# Substitutions in a minibinder against a Capnocytophaga hydrolase

The starting design is a 72-residue minibinder that lays its first strand alongside a strand of its target, an alpha/beta hydrolase from Capnocytophaga, and rests its first helix against the neighbouring surface.

Target sequence: MFCTFALIMKILYLHGLDSYLQDDRRAVLTPYGEIFAPTIDYRNAPNLFAELQKEYAEVDVLIGSSLGGLIVYYLAQKLGKPCLLFNPALTYRHEVPFNTQPNLNYRAYMQIVIGLQDDVITPWESLSVLREDMSPQQNIEIHLLNTMAHTYPIEIFEKEVKEFFEVKGGSHTGR

Starting binder sequence: MSNKKPELTVSLAGEQAPPGEDPPFDPEVIRKIAELFFLPGVKVEIRVERDPLYSTEKLIGYLLRIKIFPED

A model of the two together, with the target as the first chain:
């Protein structure tokens, strides 16, 4: 690497309820940068959004799964940063203790992976939320996976992470 | 922006077929996507593409790429 602009990318990962960033998924992310993956007790975190916004204002990209995907959906828009979401819990947006308003001026790349077999986070209702929240000129790609459920194998995580960083990476580095 | 960009890109991925066979995209899934996103006042481009990320040794991965634009 000869570029003087080759900074270490900072990656925030937010897990789902009662979970954490498992070692195999961390290993998929490690090639792309420095990983910040706090293990969060969502049931005892009343100021979580504000604290995350303050602590992680300088990350370059955000990744989230399920409830972590719901939080990343709004946090990435607040920070103006690219994000990758897996089965984001968009149908639960009215049950979280923070303001859930989309940012109509958000222009960073958003990659959203939705399993059509997800029986915890209803995929068609999540898509309806996305349709309602979008504005013109946003840079959103929705990847619908016919065989993906709420939990999903490492192969899907690896494939979507690779696309996010290696295929679309140039599109979000010049925000 | 100097060029029009799609308002949204939707990919239906994870479909696979052996060489020489058509990918088995579910028409009901396509209809539901259309009900949500093919509203009055948009143009829609649909393409079937090979998807190397979902291809295996014996199966060709495919995606259905749907680009949705505002009308001129």
């Amino acid at each position: 690497m000869f570029c003087t602009f080759a900074l270490i990318m900072k990656i925030l990962y937010l897990h789902g309820l009662d979970s954490y960033l498992q070692d195999d998924r961390r290993a998929v992310l490690t090639p792309y940068g420095e990983i910040f993956a706090p293990t969060i007790d969502y049931r005892n975190a009343p100021n979580l959004f504000a604290e995350l916004q303050k602590e992680y204002a300088e990350v370059d990209v955000l990744i989230g799964s399920s409830l972590g995907g719901l939080i990343v959906y709004y946090l990435a828009q607040k920070l103006g940063k690219p994000c990758l979401l897996f089965n984001p819990a968009l149908t639960y947006r009215h049950e979280v203790p923070f303001n859930t308003q989309p940012n109509l001026n958000y222009r960073a790349y958003m990659q959203i992976v939705i399993g059509l077999q997800d029986d915890v986070i209803t995929p068609w209702e999540s898509l309806s939320v996305l349709r309602e929240d979008m504005s013109p000129q946003q840079n959103i790609e929705i990847h619908l996976l016919n065989t993906m459920a709420h939990t999903y194998p490492i192969e899907i995580f690896e494939k979507e992470v690779k696309e996010f960083f290696e295929v679309k990476g140039g599109s979000h580095t010049g925000r | 922006m100097s060029n029009k960009k799609p308002e949204l890109t939707v990919s239906l991925a994870g479909e696979q077929a052996p060489p020489g066979e058509d990918p088995p995209f579910d028409p009901e899934v396509i209809r539901k996507i259309a009900e949500l996103f093919f509203l009055p006042g948009v143009k829609v481009e649909i393409r079937v593409e090979r998807d190397p990320l979902y291809s295996t040794e014996k199966l060709i991965g495919y995606l259905l790429r749907i680009k949705i634009f505002p009308e001129d």

In the binder's strand, Thr9, Ser11 and Ala13 form backbone hydrogen bonds along target Ile140, Ile142, Leu144 and Asn146, while Leu8, Val10 and Leu12 add nonpolar packing. From the binder's helix, Val29, Lys32, Ile33, Leu36 and Phe37 cover a target patch that includes Leu116, Trp124, Leu127, Arg131 and Met134.

All structures, and every gain or loss in binding, are computed predictions that no experiment has checked. Each variant is built on and compared with the template, the best design up to that point.

## 1. V29I

Binder Val29, in the helix, lies against target Leu116 and Trp124. What does one more methyl group do?

Result: The variant ranks about level with the template, which is retained. Ile29 meets the same two residues, although the binder sits differently. The extra carbon seems to add little.

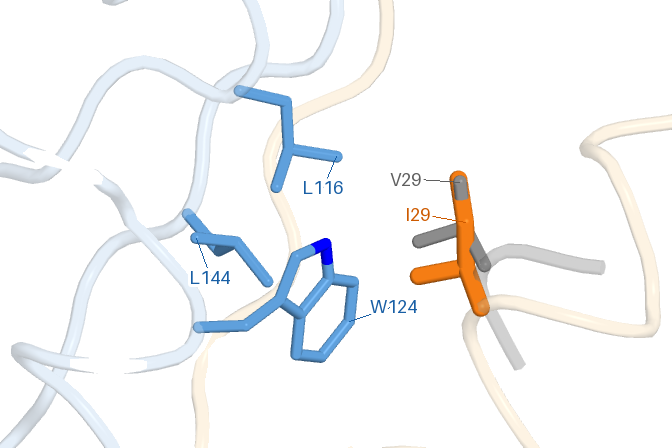
V29I beside target Leu116, Trp124 and Leu144, with the old side chain gray, the new one orange and target residues blue. In every panel, a dashed line is a polar contact in that particular model; the text counts only contacts that most of the models share.

## 2. R65P

Binder Arg65, in the fourth strand, sits near another positive charge, target Lys168. How does proline fare in its place?

Result: It scores far below the template and is dropped. No reliable bound arrangement emerges. Proline lacks a backbone NH and fits poorly within strands, so damage to the fold probably outweighs any relief of repulsion.

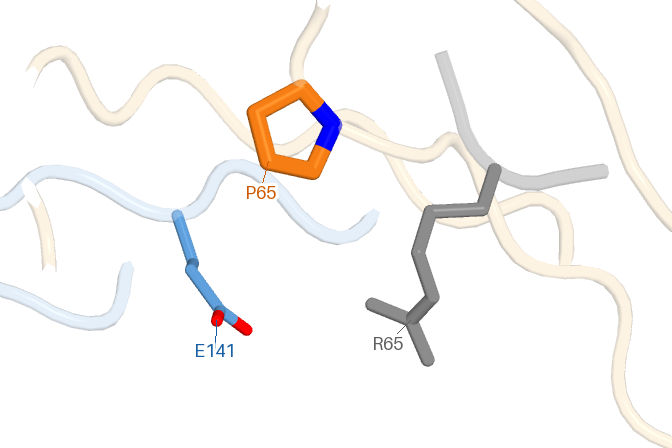
R65P overlaid on the template's pose, with target Glu141.

## 3. E7F

Binder Glu7, in the first strand, only grazes target Gln138. What happens when an aromatic ring replaces the acid?

Result: This variant ranks better and becomes the template. Phe7 rests on target Met134 and Pro136, and its backbone hydrogen-bonds to that of Ile140. The ring likely suits this nonpolar spot and helps extend the strand pairing.

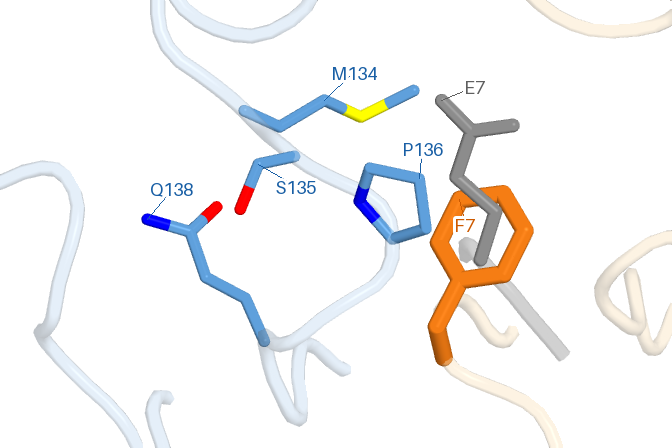
E7F with target Met134, Ser135, Pro136 and Gln138.

## 4. K5F

Binder Lys5 lies in a nearby loop and has no lasting contact with the target. Does phenylalanine change the ranking here?

Result: The ranking is essentially unchanged, so Lys5 stays. Phe5 finds no steady partner either, which suggests that a ring needs a surface to lie on. Binder Arg65 is no longer close to target Lys168, with no evident benefit.

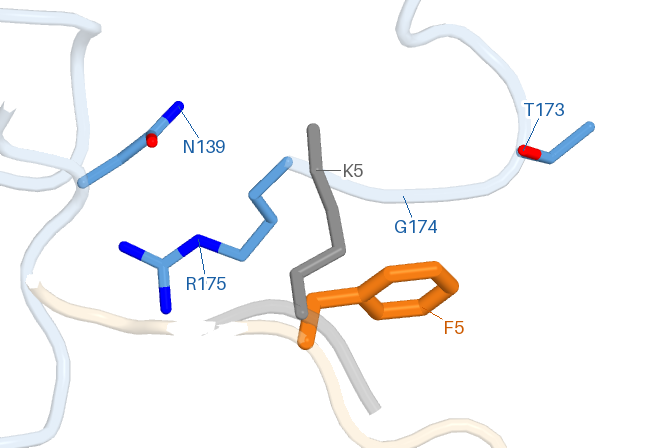
K5F with target Asn139, Thr173, Gly174 and Arg175.

## 5. E15Q + V29W + K32W

Binder Glu15, in the second strand, hydrogen-bonds to target Asn146. In the helix, Val29 touches target Leu116 and Trp124, and Lys32 also leans on Trp124. How do an amide and two tryptophans compare?

Result: Together they rank worse and are set aside. Gln15 touches Asn146 without the hydrogen bond, Trp29 trades Trp124 for target Leu127, and Trp32 has no stable contact. Binder Ile33 and Leu36 also lose Trp124. The bulky rings may displace the helix, though no single substitution can be blamed.

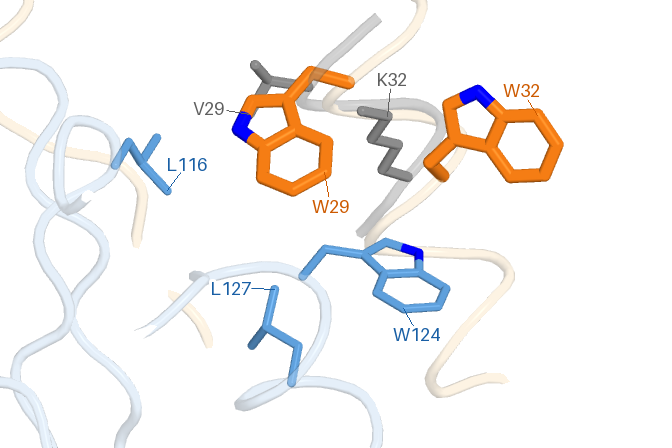
V29W and K32W with target Leu116, Trp124 and Leu127.

## 6. V10L + G14E + R65Y

In the binder, strand residue Val10 contacts target Ile142 and Leu144, loop residue Gly14 brushes target Asn146 and Thr147, and Arg65 is near target Lys168. What follows from changing all three?

Result: The variant scores about the same and is not adopted. Glu14 lies along target Leu145 to Thr147 and hydrogen-bonds to Thr147 and the Met148 backbone. Leu10 keeps only Ile142, Tyr65 has no steady partner, and binder Leu8 and Leu36 lose target Met134 and Trp124, respectively. Gains and losses may cancel.

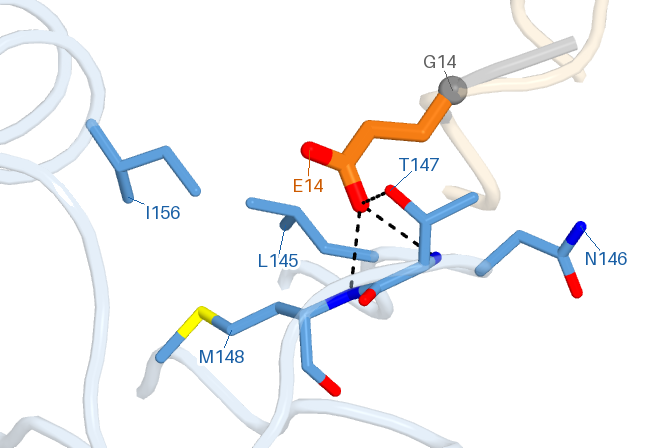
G14E with target Leu145, Asn146, Thr147 and Met148.

## 7. P6R + L36Y + F37D

Binder Pro6, in a loop, makes no steady contact. In the helix, Leu36 covers target Trp124, Leu127 and Ser128, and Phe37 meets target Leu127, Arg131, Met134 and Ile142. Where does a more polar trio rank?

Result: It ranks far worse, has no dependable pose and is discarded. Burying aspartate among mostly nonpolar side chains is a plausible cause, as is crowding by tyrosine, but the three effects cannot be separated.

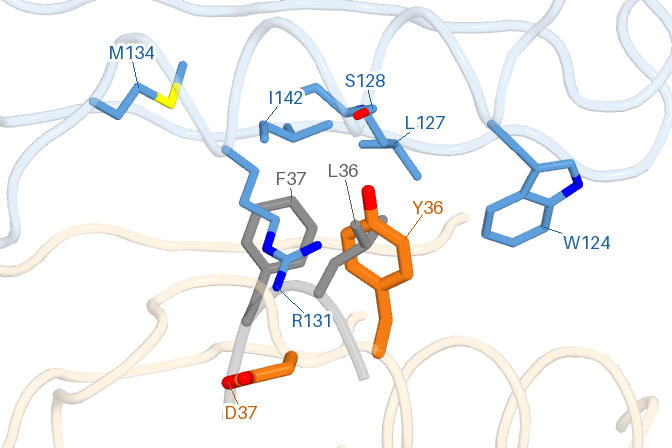
L36Y and F37D with target Trp124, Leu127, Ser128, Arg131, Met134 and Ile142.

## 8. F7L + V29L + L39K

Binder Phe7 sits on target Met134 and Pro136, Val29 on target Leu116 and Trp124, and loop residue Leu39 on target Arg131. What do two leucines and a lysine do?

Result: The combination scores far below the template, which stays. The binder cannot be placed with confidence. Lys39 may repel Arg131, and Leu7 may cover less surface than the ring, but neither is tested alone and Leu29 could contribute.

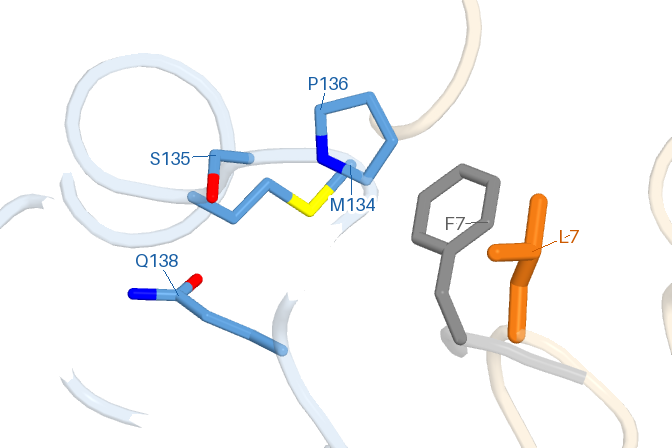
F7L overlaid on the template's pose, with target Met134, Ser135, Pro136 and Gln138.

## 9. E15L

Binder Glu15 both touches and hydrogen-bonds to target Asn146. What is the effect of a nonpolar side chain here?

Result: The two designs rank about equally, and Glu15 is kept. Leu15 only skims Asn146, and binder Arg65 is no longer near target Lys168. The hydrogen bond appears to be worth little, perhaps because water can replace it.

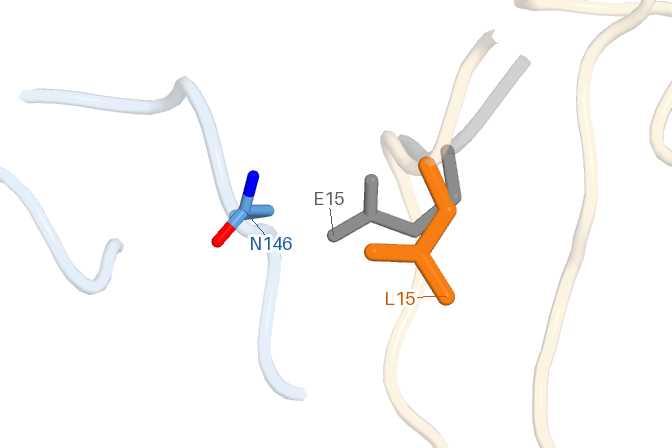
E15L with target Asn146.

## 10. V10Y

Binder Val10 points from the paired strand toward target Ile142 and Leu144. How does tyrosine do there?

Result: Tyrosine ranks far worse and is rejected. It touches the same two residues, so the contacts alone do not explain the drop. A large ring with a polar tip probably fits badly in a space suited to aliphatic side chains.

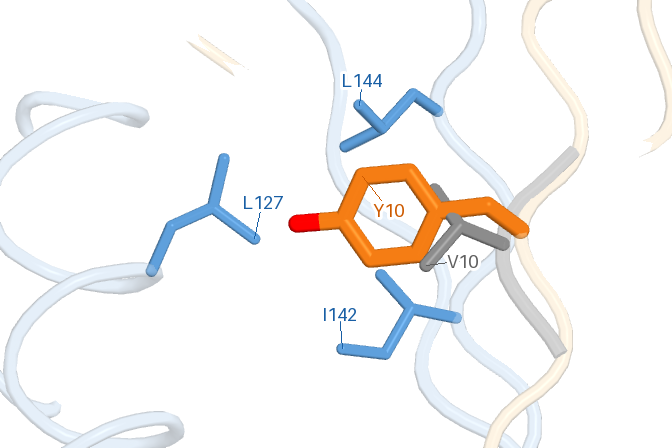
V10Y with target Leu127, Ile142 and Leu144.

## 11. V29W + K32W + D51E

Binder Val29 and Lys32 share target Trp124, and Val29 also reaches Leu116. Binder Asp51, in a loop, lightly touches target Lys159. How does the tryptophan pair fare alongside a longer acid?

Result: This variant scores far below the template and goes no further. It has no trustworthy pose. Both variants with these tryptophans lose ground, which points to excess bulk on the helix without showing which ring matters more.

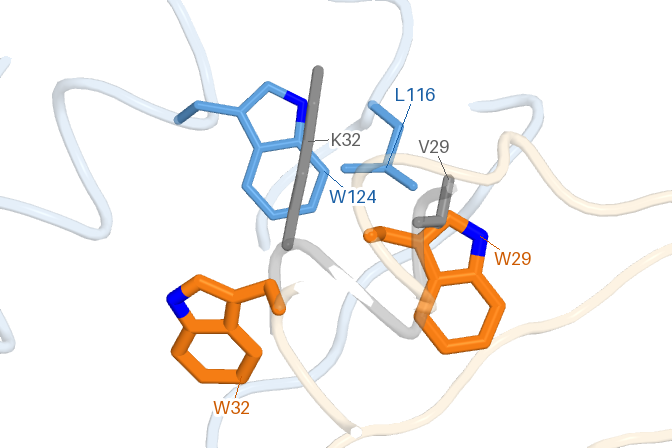
V29W and K32W overlaid on the template's pose, with target Leu116 and Trp124.

## 12. S11I

Binder Ser11 pairs through its backbone with target Ile142 and Leu144. Does the choice of side chain matter here?

Result: Isoleucine scores above serine and joins Phe7 in the template. It keeps the backbone bonds and adds packing against target Glu141 and His143, although binder Leu12 loses Leu144. Beta-branched residues favor strands, so Ile11 may both steady the pairing and cover more of the target.

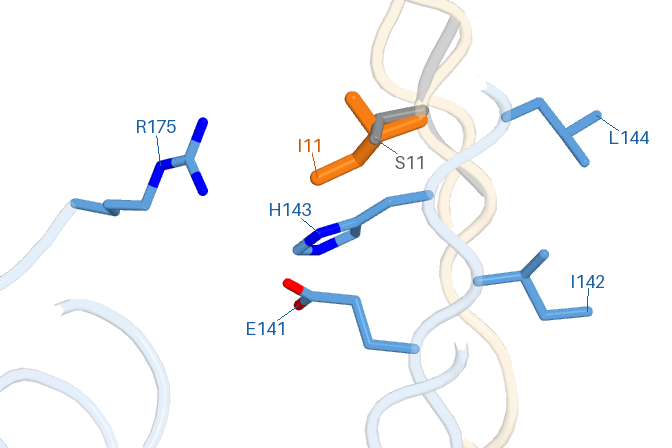
S11I with target Glu141, Ile142, His143 and Leu144.

## 13. E15D + F37L + L63Y

Binder Glu15 hydrogen-bonds to target Asn146, and Phe37 nestles against target Leu127, Arg131 and Met134. Binder Leu63, in the fourth strand, has no regular contact. How does this set of substitutions rank?

Result: It ranks worse, leaving the template in place. Asp15 keeps the hydrogen bond and Tyr63 gains no partner. Leu37 only grazes Leu127 and Arg131, while binder Ile33 loses target Trp124 and Leu12 regains target Leu144. Thinner packing at position 37 is a likely cause, though it is not isolated.

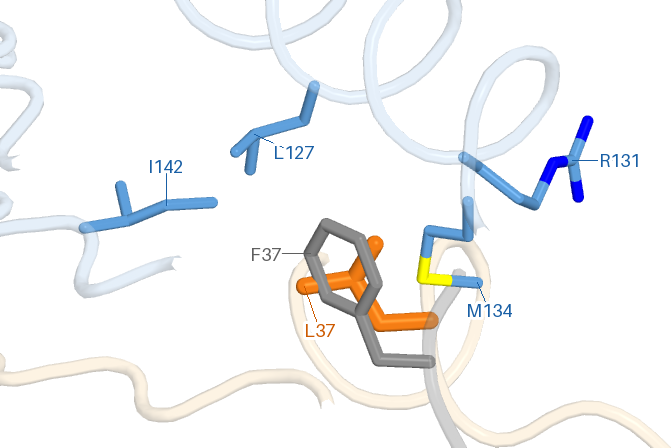
F37L with target Leu127, Arg131, Met134 and Ile142.

## 14. V10I

In this template, binder Val10 rests on target Leu144. What comes of a slightly longer beta-branched side chain?

Result: The ranking hardly moves, and Val10 remains. Ile10 reaches target Ile142 as well as Leu144, and binder Phe7 picks up target Ser135. The site seems to accept an extra carbon without rewarding it.

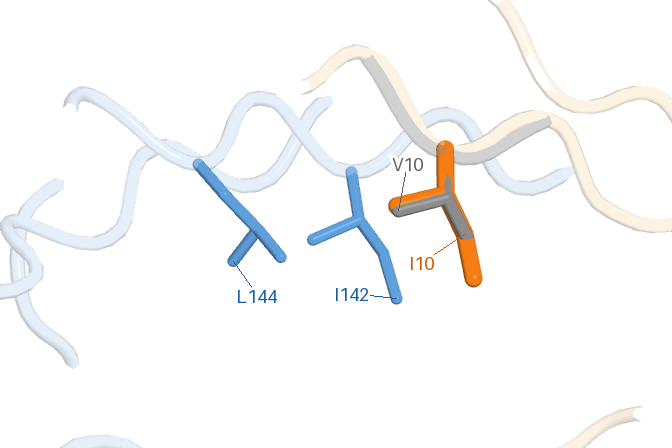
V10I with target Ile142 and Leu144.

## 15. L36V

Binder Leu36 lies across target Trp124, Leu127 and Ser128, and its backbone hydrogen-bonds to Arg131. How does valine compare?

Result: Valine scores below leucine and is not kept. It holds the hydrogen bond and touches Leu127 and Arg131, but loses Trp124 and Ser128. Contacts gained by binder Leu12, Val29 and Tyr54 do not compensate. Shorter reach and a weaker preference for helices probably both count against it.

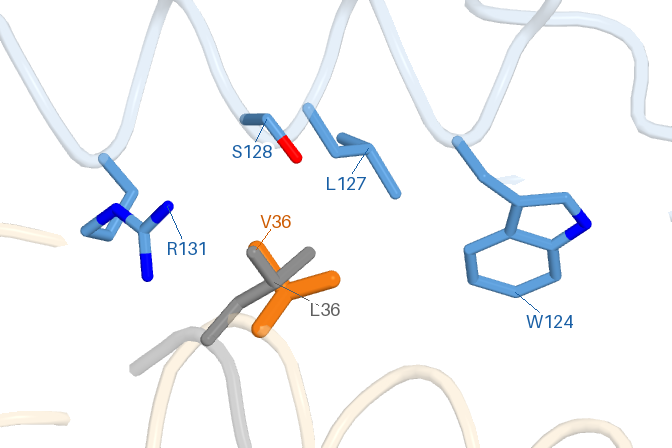
L36V with target Trp124, Leu127, Ser128 and Arg131.

## 16. E15Y + L53S + P70K

Binder Glu15 hydrogen-bonds to target Asn146, loop residue Leu53 touches target Lys159, and Pro70, in the binder's fourth strand, has no steady partner. What do tyrosine, serine and lysine do together?

Result: The variant ranks better and becomes the template. Tyr15 lies against Asn146 without the hydrogen bond, Ser53 still touches Lys159, and Lys70 reaches target Pro136. The added packing or the removal of a strand proline may help, but the credit belongs to the set.

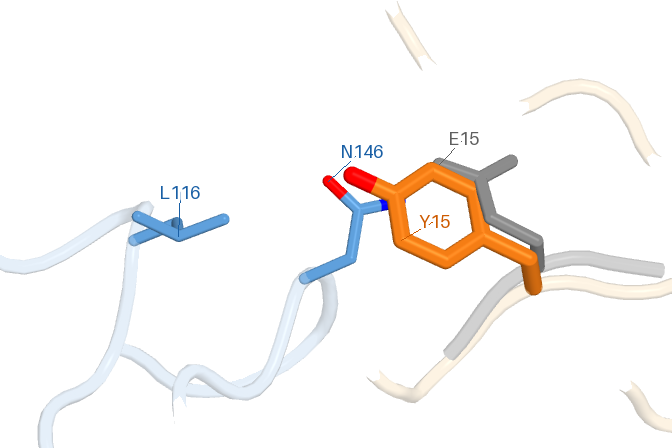
E15Y with target Leu116 and Asn146.

## The resulting design and what the target wants

The best design carries E7F + S11I + E15Y + L53S + P70K. It ranks far better than the start, and its interface is predicted with confidence.

Final binder sequence: MSNKKPFLTVILAGYQAPPGEDPPFDPEVIRKIAELFFLPGVKVEIRVERDPSYSTEKLIGYLLRIKIFKED

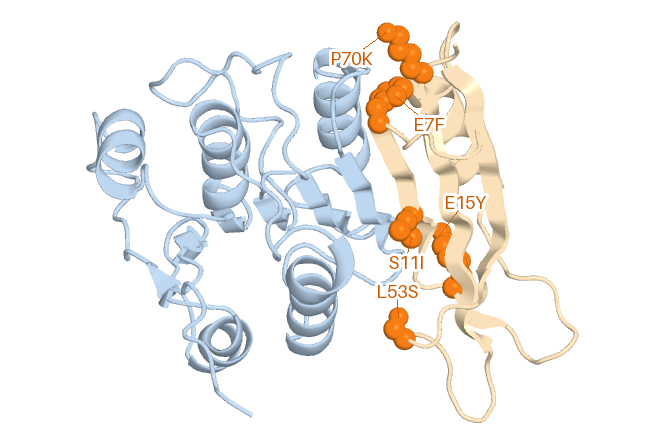
The whole final complex, with the target pale blue, the binder pale orange and side chains that differ from the start as orange spheres.

The predictions favor a binder strand whose positions 7, 9, 11 and 13 pair with the target backbone from Ile140 to Asn146. Two side chains each improve predicted binding on their own: phenylalanine at 7, over target Met134 and Pro136, and isoleucine at 11, against target Glu141 and His143. Position 10 suits a compact aliphatic residue such as valine or isoleucine.

On the binder's helix, the predictions favor valine or isoleucine at 29 and keeping Leu36 and Phe37 over the target surface from Trp124 to Met134. Binder position 15 does not appear to need its hydrogen bond, and Tyr15, Ser53 and Lys70 are supported only as a group.

The single substitutions to avoid in the binder are tyrosine at 10, valine at 36 and proline at 65. Combined variants also argue, less directly, against paired tryptophans at 29 and 32, a smaller or charged residue at 37, and lysine at 39 beside target Arg131.